Swapping residues in a minibinder against a bullfrog death domain protein

The target is a death domain-containing protein from the American bullfrog, Aquarana catesbeiana, and the sequence here may be just one domain of it. The site is a mostly helical surface with adjoining loops, and the binder is an 88-residue minibinder.

Target sequence: MDPTDKEQPSLGACSCVSDRLKFRSDKILTDEEWLECYNCLKEHVTPNRWKEMMRHLGLREVDIESIFLDHVNFQEARYQMFLLWRIQNGQSASMSKVFHVLDKMELRGCKENVANDLTFNGILVA

Starting binder: MSERAKELKEFAKKNPKEFVGQIDFLLDIKEYPKDLGEILAKNEELREKIVDEMEKTYEEYKKAGEEELIKKLKESLKKLISEYLKKQ

The two are predicted to dock like this:
Amino acid sequence: MDPTDKEQPSLGACSCVSDRLKFRSDKILTDEEWLECYNCLKEHVTPNRWKEMMRHLGLREVDIESIFLDHVNFQEARYQMFLLWRIQNGQSASMSKVFHVLDKMELRGCKENVANDLTFNGILVA
Amino acid sequence: MSERAKELKEFAKKNPKEFVGQIDFLLDIKEYPKDLGEILAKNEELREKIVDEMEKTYEEYKKAGEEELIKKLKESLKKLISEYLKKQ
Repeated sequence: MDPTDKEQPSLGACSCVSDRLKFRSDKILTDEEWLECYNCLKEHVTPNRWKEMMRHLGLREVDIESIFLDHVNFQEARYQMFLLWRIQNGQSASMSKVFHVLDKMELRGCKENVANDLTFNGILVA
Repeated sequence: MSERAKELKEFAKKNPKEFVGQIDFLLDIKEYPKDLGEILAKNEELREKIVDEMEKTYEEYKKAGEEELIKKLKESLKKLISEYLKKQ
């Protein structure tokens, strides 16, 4: 395997599955469905990109820092940051916004993996 | 040892990659030699020293306000990591 094969432009040129995916017809996810969204994100977005993702989603730096200080471990802090974003946006919170942010962060592989997991779980539909 | 320190030490032992993210929050690891993340993930003893320093700083500054506490955490970790890297 050639190391340059991982960076083929074809991934950027094709119509990615996540670009065509939509939430189910009801736009309001349950708390359980949101928890699954978080779990998929946690699994696929590396911890060192989490702060950047939260900033792109619109959390203020002071809130991100306060949550970091309030929790002993970063895994719990990551969940609380995501929860704060969800609460602040209410019905405007959506995985479409998250996917858009992942695109801006050049994390399309992560976006596709999350979209595939959520499609398998029934949260997203083609 | 406080309950907080015990929990963080256990977390850093069992979740090295998450702990690297926690340290990146404070240090901005990209400003260091690019293998620092790998070193942190593989070196349990270094992670324990970092936890010890974080908890010492937290206990000393936890009532100083969040802005000062964050500042001191960043300062103490930058010093610890810089001294470690000098010895390598």

The site takes in target P47, N48 and K51, plus much of the stretch from E61 to R78. The binder faces it with helices 1, 2 and 5. All structures and changes in binding here are predictions, with nothing measured. Each step makes one swap in the running best, which is initially the starting binder.

1. For the L26Y variant, binding to the target probably deteriorates sharply. Binder L26, in helix 2, rests against target F68. With tyrosine there, the complex cannot be placed reliably, so there are no new contacts to compare. The larger, hydroxyl-bearing ring may simply not fit.

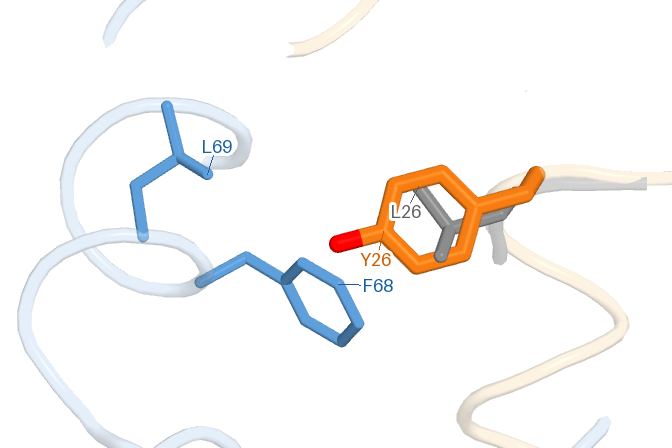
L26Y near target F68 and L69, with the old side chain in gray, the new one in orange and target residues in blue. Only one of the repeated predictions is pictured each time, with dashes for its possible hydrogen bonds; only those that persist from model to model count as bonds in the text.

2. The F25V variant is predicted to keep about the same affinity. Binder F25, in helix 2, lies against target K51, I64, E65, F68 and F74. Valine keeps I64, E65, F68 and the backbone hydrogen bond to K51, while binder D28 gains a salt bridge to K51. A smaller hydrophobe seems sufficient, but a tie leaves F25 in place.

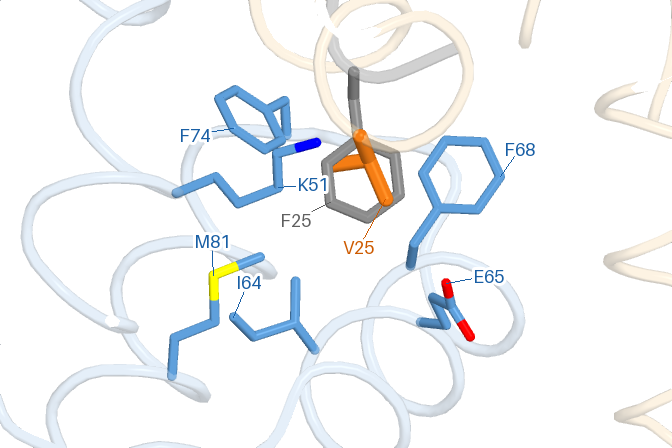
F25V with target K51, I64, E65, F68, F74 and M81.

3. Status of E18R: predicted affinity greatly diminished versus the running best. Binder E18, in helix 2, touches target P47 and Q75 and forms a salt bridge with R78. The arginine variant yields no trustworthy pose, plausibly because it puts one positive charge opposite another.

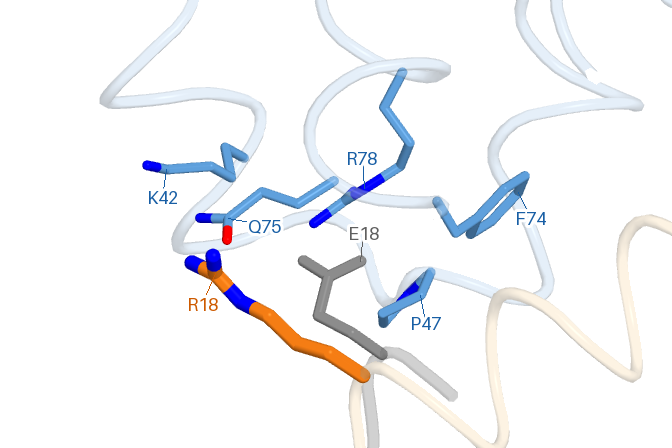
E18R laid onto the earlier pose, near target P47, Q75 and R78.

4. E18G vs. the running best (predicted binding): a large advantage to the running best. Glycine only grazes target F74, giving up the R78 salt bridge and the contacts with P47 and Q75. So the position suffers even without charge repulsion. Glycine's poor helix propensity may add to the cost.

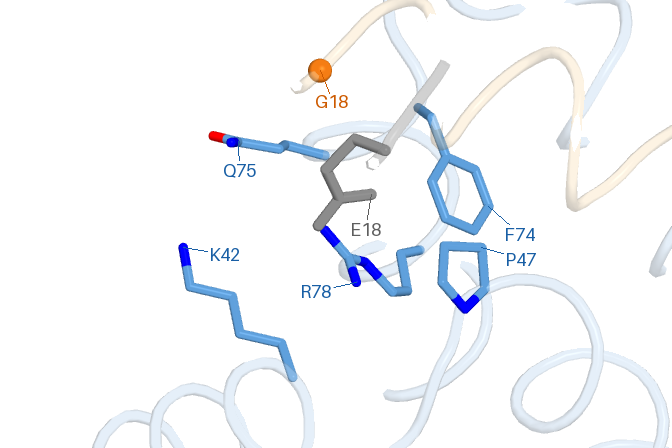
E18G with target P47, F74, Q75 and R78.

5. Scored R4M. Predicted verdict: neutral. Binder R4, in helix 1, leans on target V72, and methionine does the same. Binder Q22 loses its hydrogen bond to the V72 backbone, while binder D24 gains hydrogen bonds to target N48. The positive charge looks dispensable, though R4 stays.

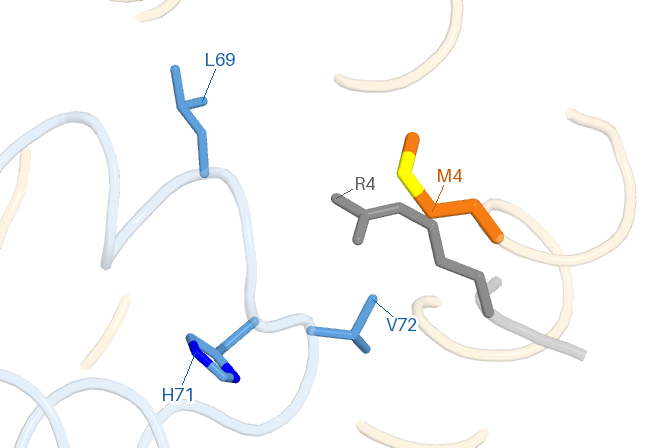
R4M with target L69, H71 and V72.

6. For the Q22F variant, binding probably deteriorates a great deal. Binder Q22, in helix 2, sits against target F68 and F74 and hydrogen bonds to the backbone of V72. Phenylalanine keeps both aromatic neighbors but cannot make that bond. The bond also disappears in step 5 without a net penalty, so the rigid, bulky ring is the likelier problem.

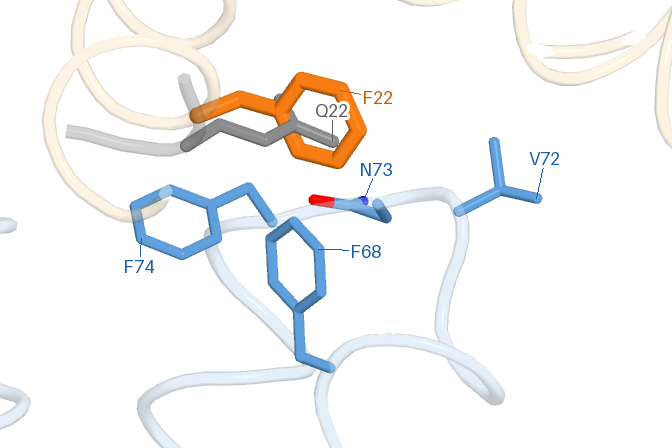
Q22F with target F68, V72, N73 and F74.

7. The F11K variant is predicted to lose much of its affinity. Binder F11, in helix 1, covers target N73, F74 and Q75, whereas lysine reaches only F74. Binder L8 also leaves target V72, and binder E18 loses its salt bridge to R78. The ring may both cover this loop and help hold its neighbors in position.

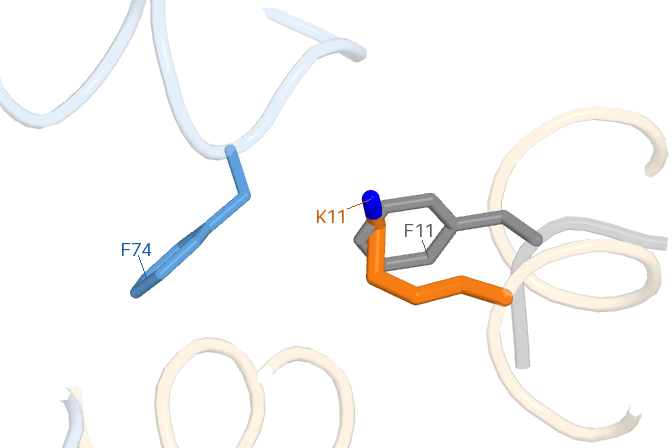
F11K near target F74, with the old binder laid onto the new pose.

8. Status of R4E: predicted affinity diminished versus the running best. Glutamate still touches target V72, and the contacts lost elsewhere are the ones also lost with R4M, so they don't explain the drop. Since arginine and methionine both serve, a negative charge may be unwelcome here.

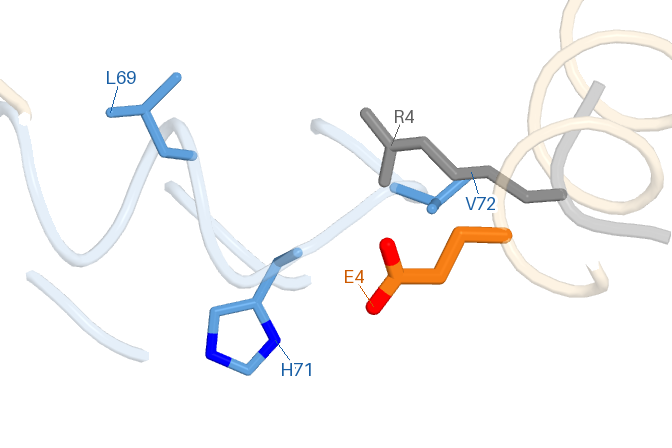
R4E with target L69, H71 and V72.

9. F25H vs. the running best (predicted binding): the running best leads by a wide margin. Histidine offers a ring, but the variant has no dependable pose. Given that valine is tolerated, target I64 and F68 seem to need a nonpolar partner more than an aromatic one.

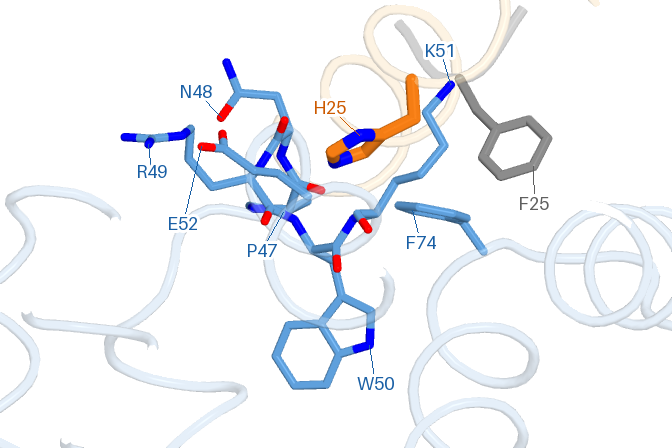
F25H laid onto the earlier pose, near target P47, N48, K51 and F74.

10. Scored F25Q. Predicted verdict: a large loss. The binder shifts, and glutamine ends up against target P47, away from the I64 and F68 patch. Binder R4 and E7 also come off target V72. As with histidine, the likely difficulty is burying a polar group against hydrophobic side chains.

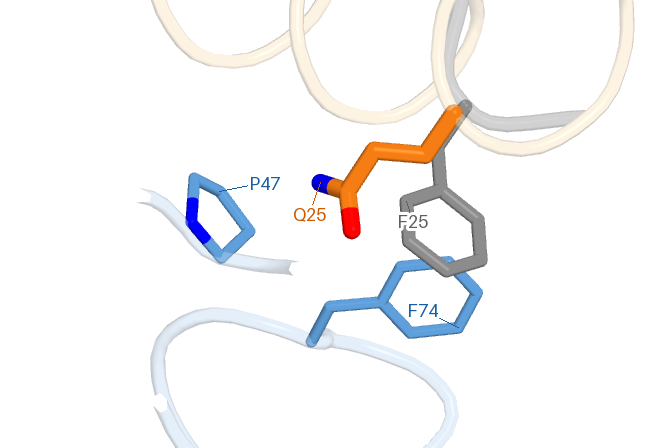
F25Q near target P47 and F74, with the old binder laid onto the new pose.

11. For the L73H variant, binding probably deteriorates. Binder L73, in helix 5, only brushes target L69, and histidine makes no lasting contact. Yet the pose moves, and binder E66 loses its hydrogen bond to target S66. The leucine may matter mainly for the binder's own packing.

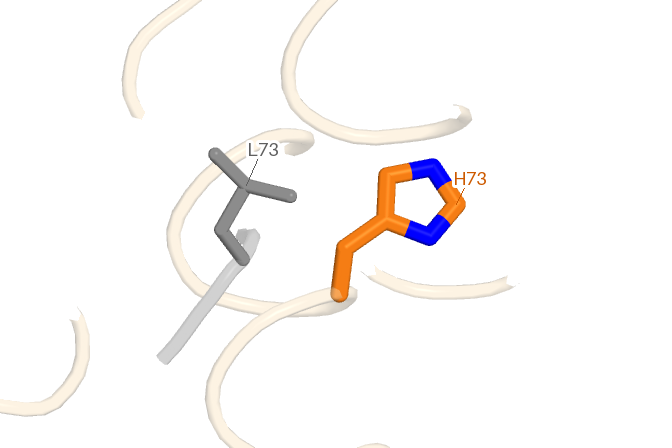
L73H with the old binder laid onto the new pose and no target residue close enough to draw.

12. The Q22M variant is predicted to gain affinity, and it becomes the running best. Methionine stays against target F68 and F74 while giving up the hydrogen bond to V72. Binder R4 gains a hydrogen bond to the backbone of target L69, and binder D24 gains hydrogen bonds to target N48. A flexible, nonpolar chain presumably settles against the two rings better than polar glutamine or stiff phenylalanine.

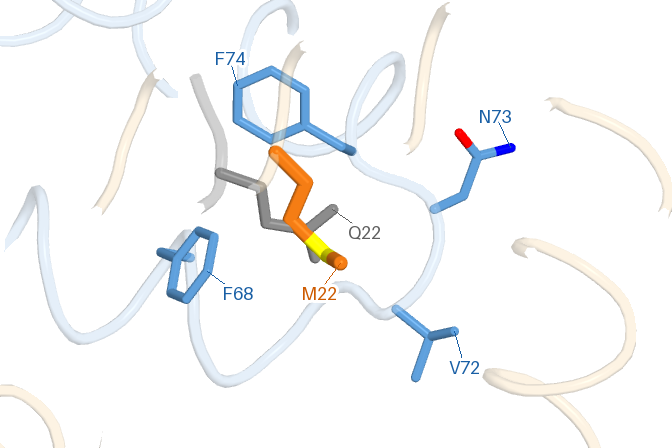
Q22M with target F68, V72, N73 and F74.

13. Status of I70F: predicted affinity retained from the running best. Binder I70, in helix 5, meets target E65, F68 and L69, and phenylalanine meets the same residues. There appears to be room for a ring but no reward for it, so I70 stays.

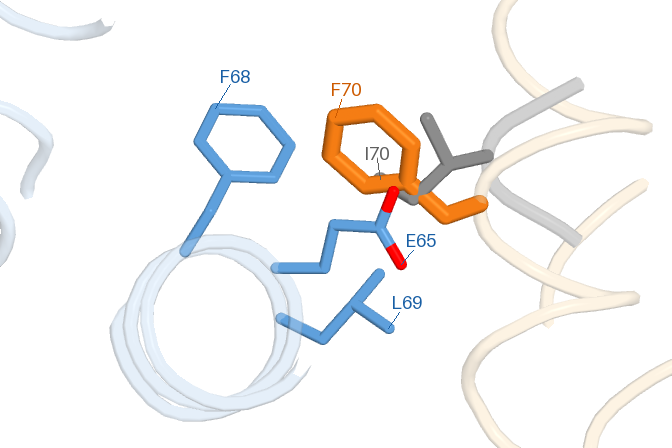
I70F with target E65, F68 and L69.

14. E7P vs. the running best (predicted binding): advantage to the running best. Both glutamate and proline touch target V72, but with proline, binder R4 no longer does. Proline lacks the backbone NH that a helix relies on, so it may distort helix 1.

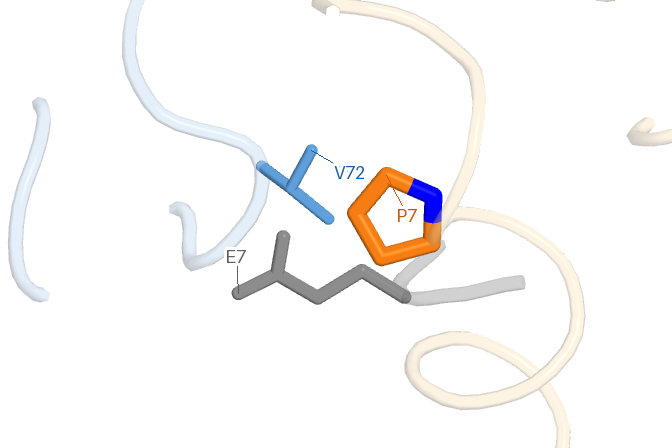
E7P with target V72.

15. Scored L27A. Predicted verdict: loss. Binder L27, in helix 2, has only a glancing contact with target N48, and alanine has no persistent one. Binder D24 also loses its hydrogen bonds to N48. The leucine may support this end of the helix, making the cost indirect.

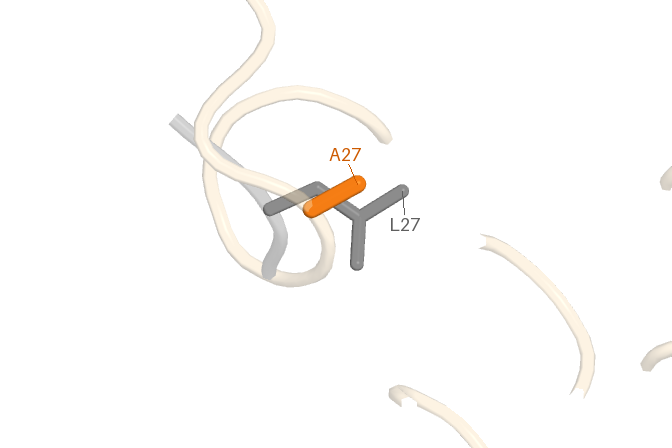
L27A with the old binder laid onto the new pose and no target residue close enough to draw.

16. For the E18Q variant, binding probably deteriorates. Glutamine has nearly the shape of glutamate and keeps the contact with target Q75, but the salt bridge to R78 goes. Alongside the arginine and glycine results, this points to the negative charge itself as valuable.

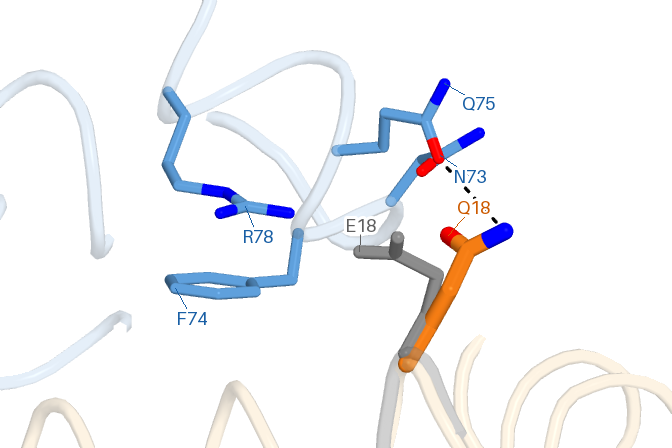
E18Q with target N73, F74, Q75 and R78.

17. The F25V variant, now made alongside M22, is predicted to gain affinity and becomes the running best. In this background, binder F25 touches target P47, K51, F68, F74 and M81. Valine keeps F68, F74 and the backbone hydrogen bond to K51, and picks up I64. Binder D24 trades its hydrogen bonds to target N48 for one to K51, and binder E18 and V20 move against target P47 and N48, respectively. The same swap only ties in step 2, so its benefit appears to depend on methionine at 22, perhaps because the two share F68 and F74 more comfortably.

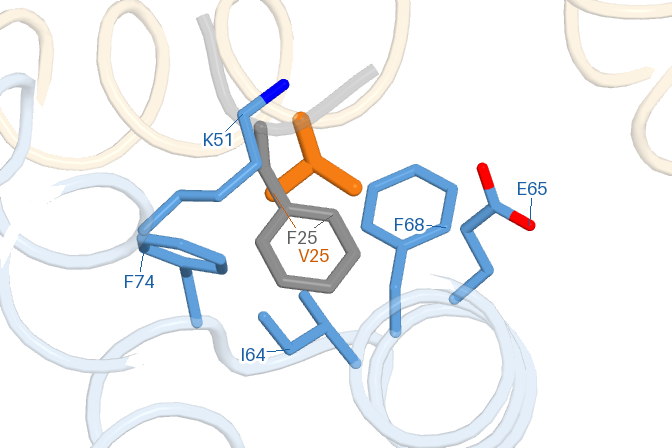
F25V with target K51, I64, E65, F68 and F74, with the old binder laid onto the new pose.

The best design overall is Q22M+F25V. It is predicted to bind far better than the starting binder, and its interface is modelled with confidence.

Final binder: MSERAKELKEFAKKNPKEFVGMIDVLLDIKEYPKDLGEILAKNEELREKIVDEMEKTYEEYKKAGEEELIKKLKESLKKLISEYLKKQ

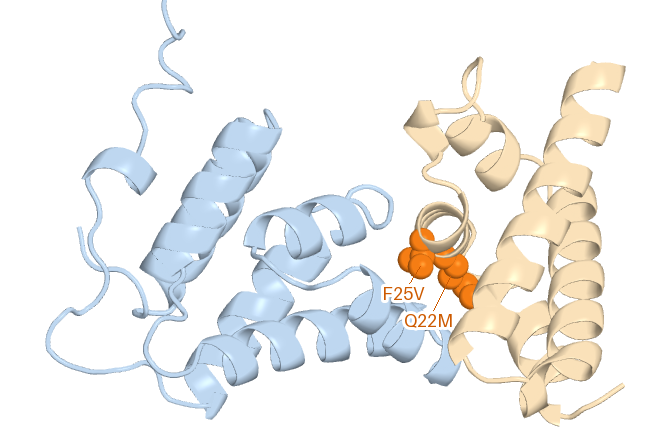
The final complex, with the target in pale blue, the binder in pale orange and the changed side chains as orange spheres.

So what does this target want? The predictions favor nonpolar side chains of moderate size over target I64, F68 and F74: methionine at binder position 22, valine at 25 alongside it, and leucine at 26. Beside that patch, they favor phenylalanine at binder 11 against target N73 and F74, and glutamate at 18 to pair with target R78. The final model also has salt bridges from binder D28 to target K51 and from binder K74 to target E65, though no swap tests them.

There is latitude at binder position 4 (arginine or methionine) and at 70 (isoleucine or phenylalanine). The predictions argue against phenylalanine at 22, tyrosine at 26, polar residues at 25, lysine at 11, glutamate at 4, proline at 7 and removing the negative charge at 18. They also favor keeping binder L27 and L73, even though both make little direct contact with the target.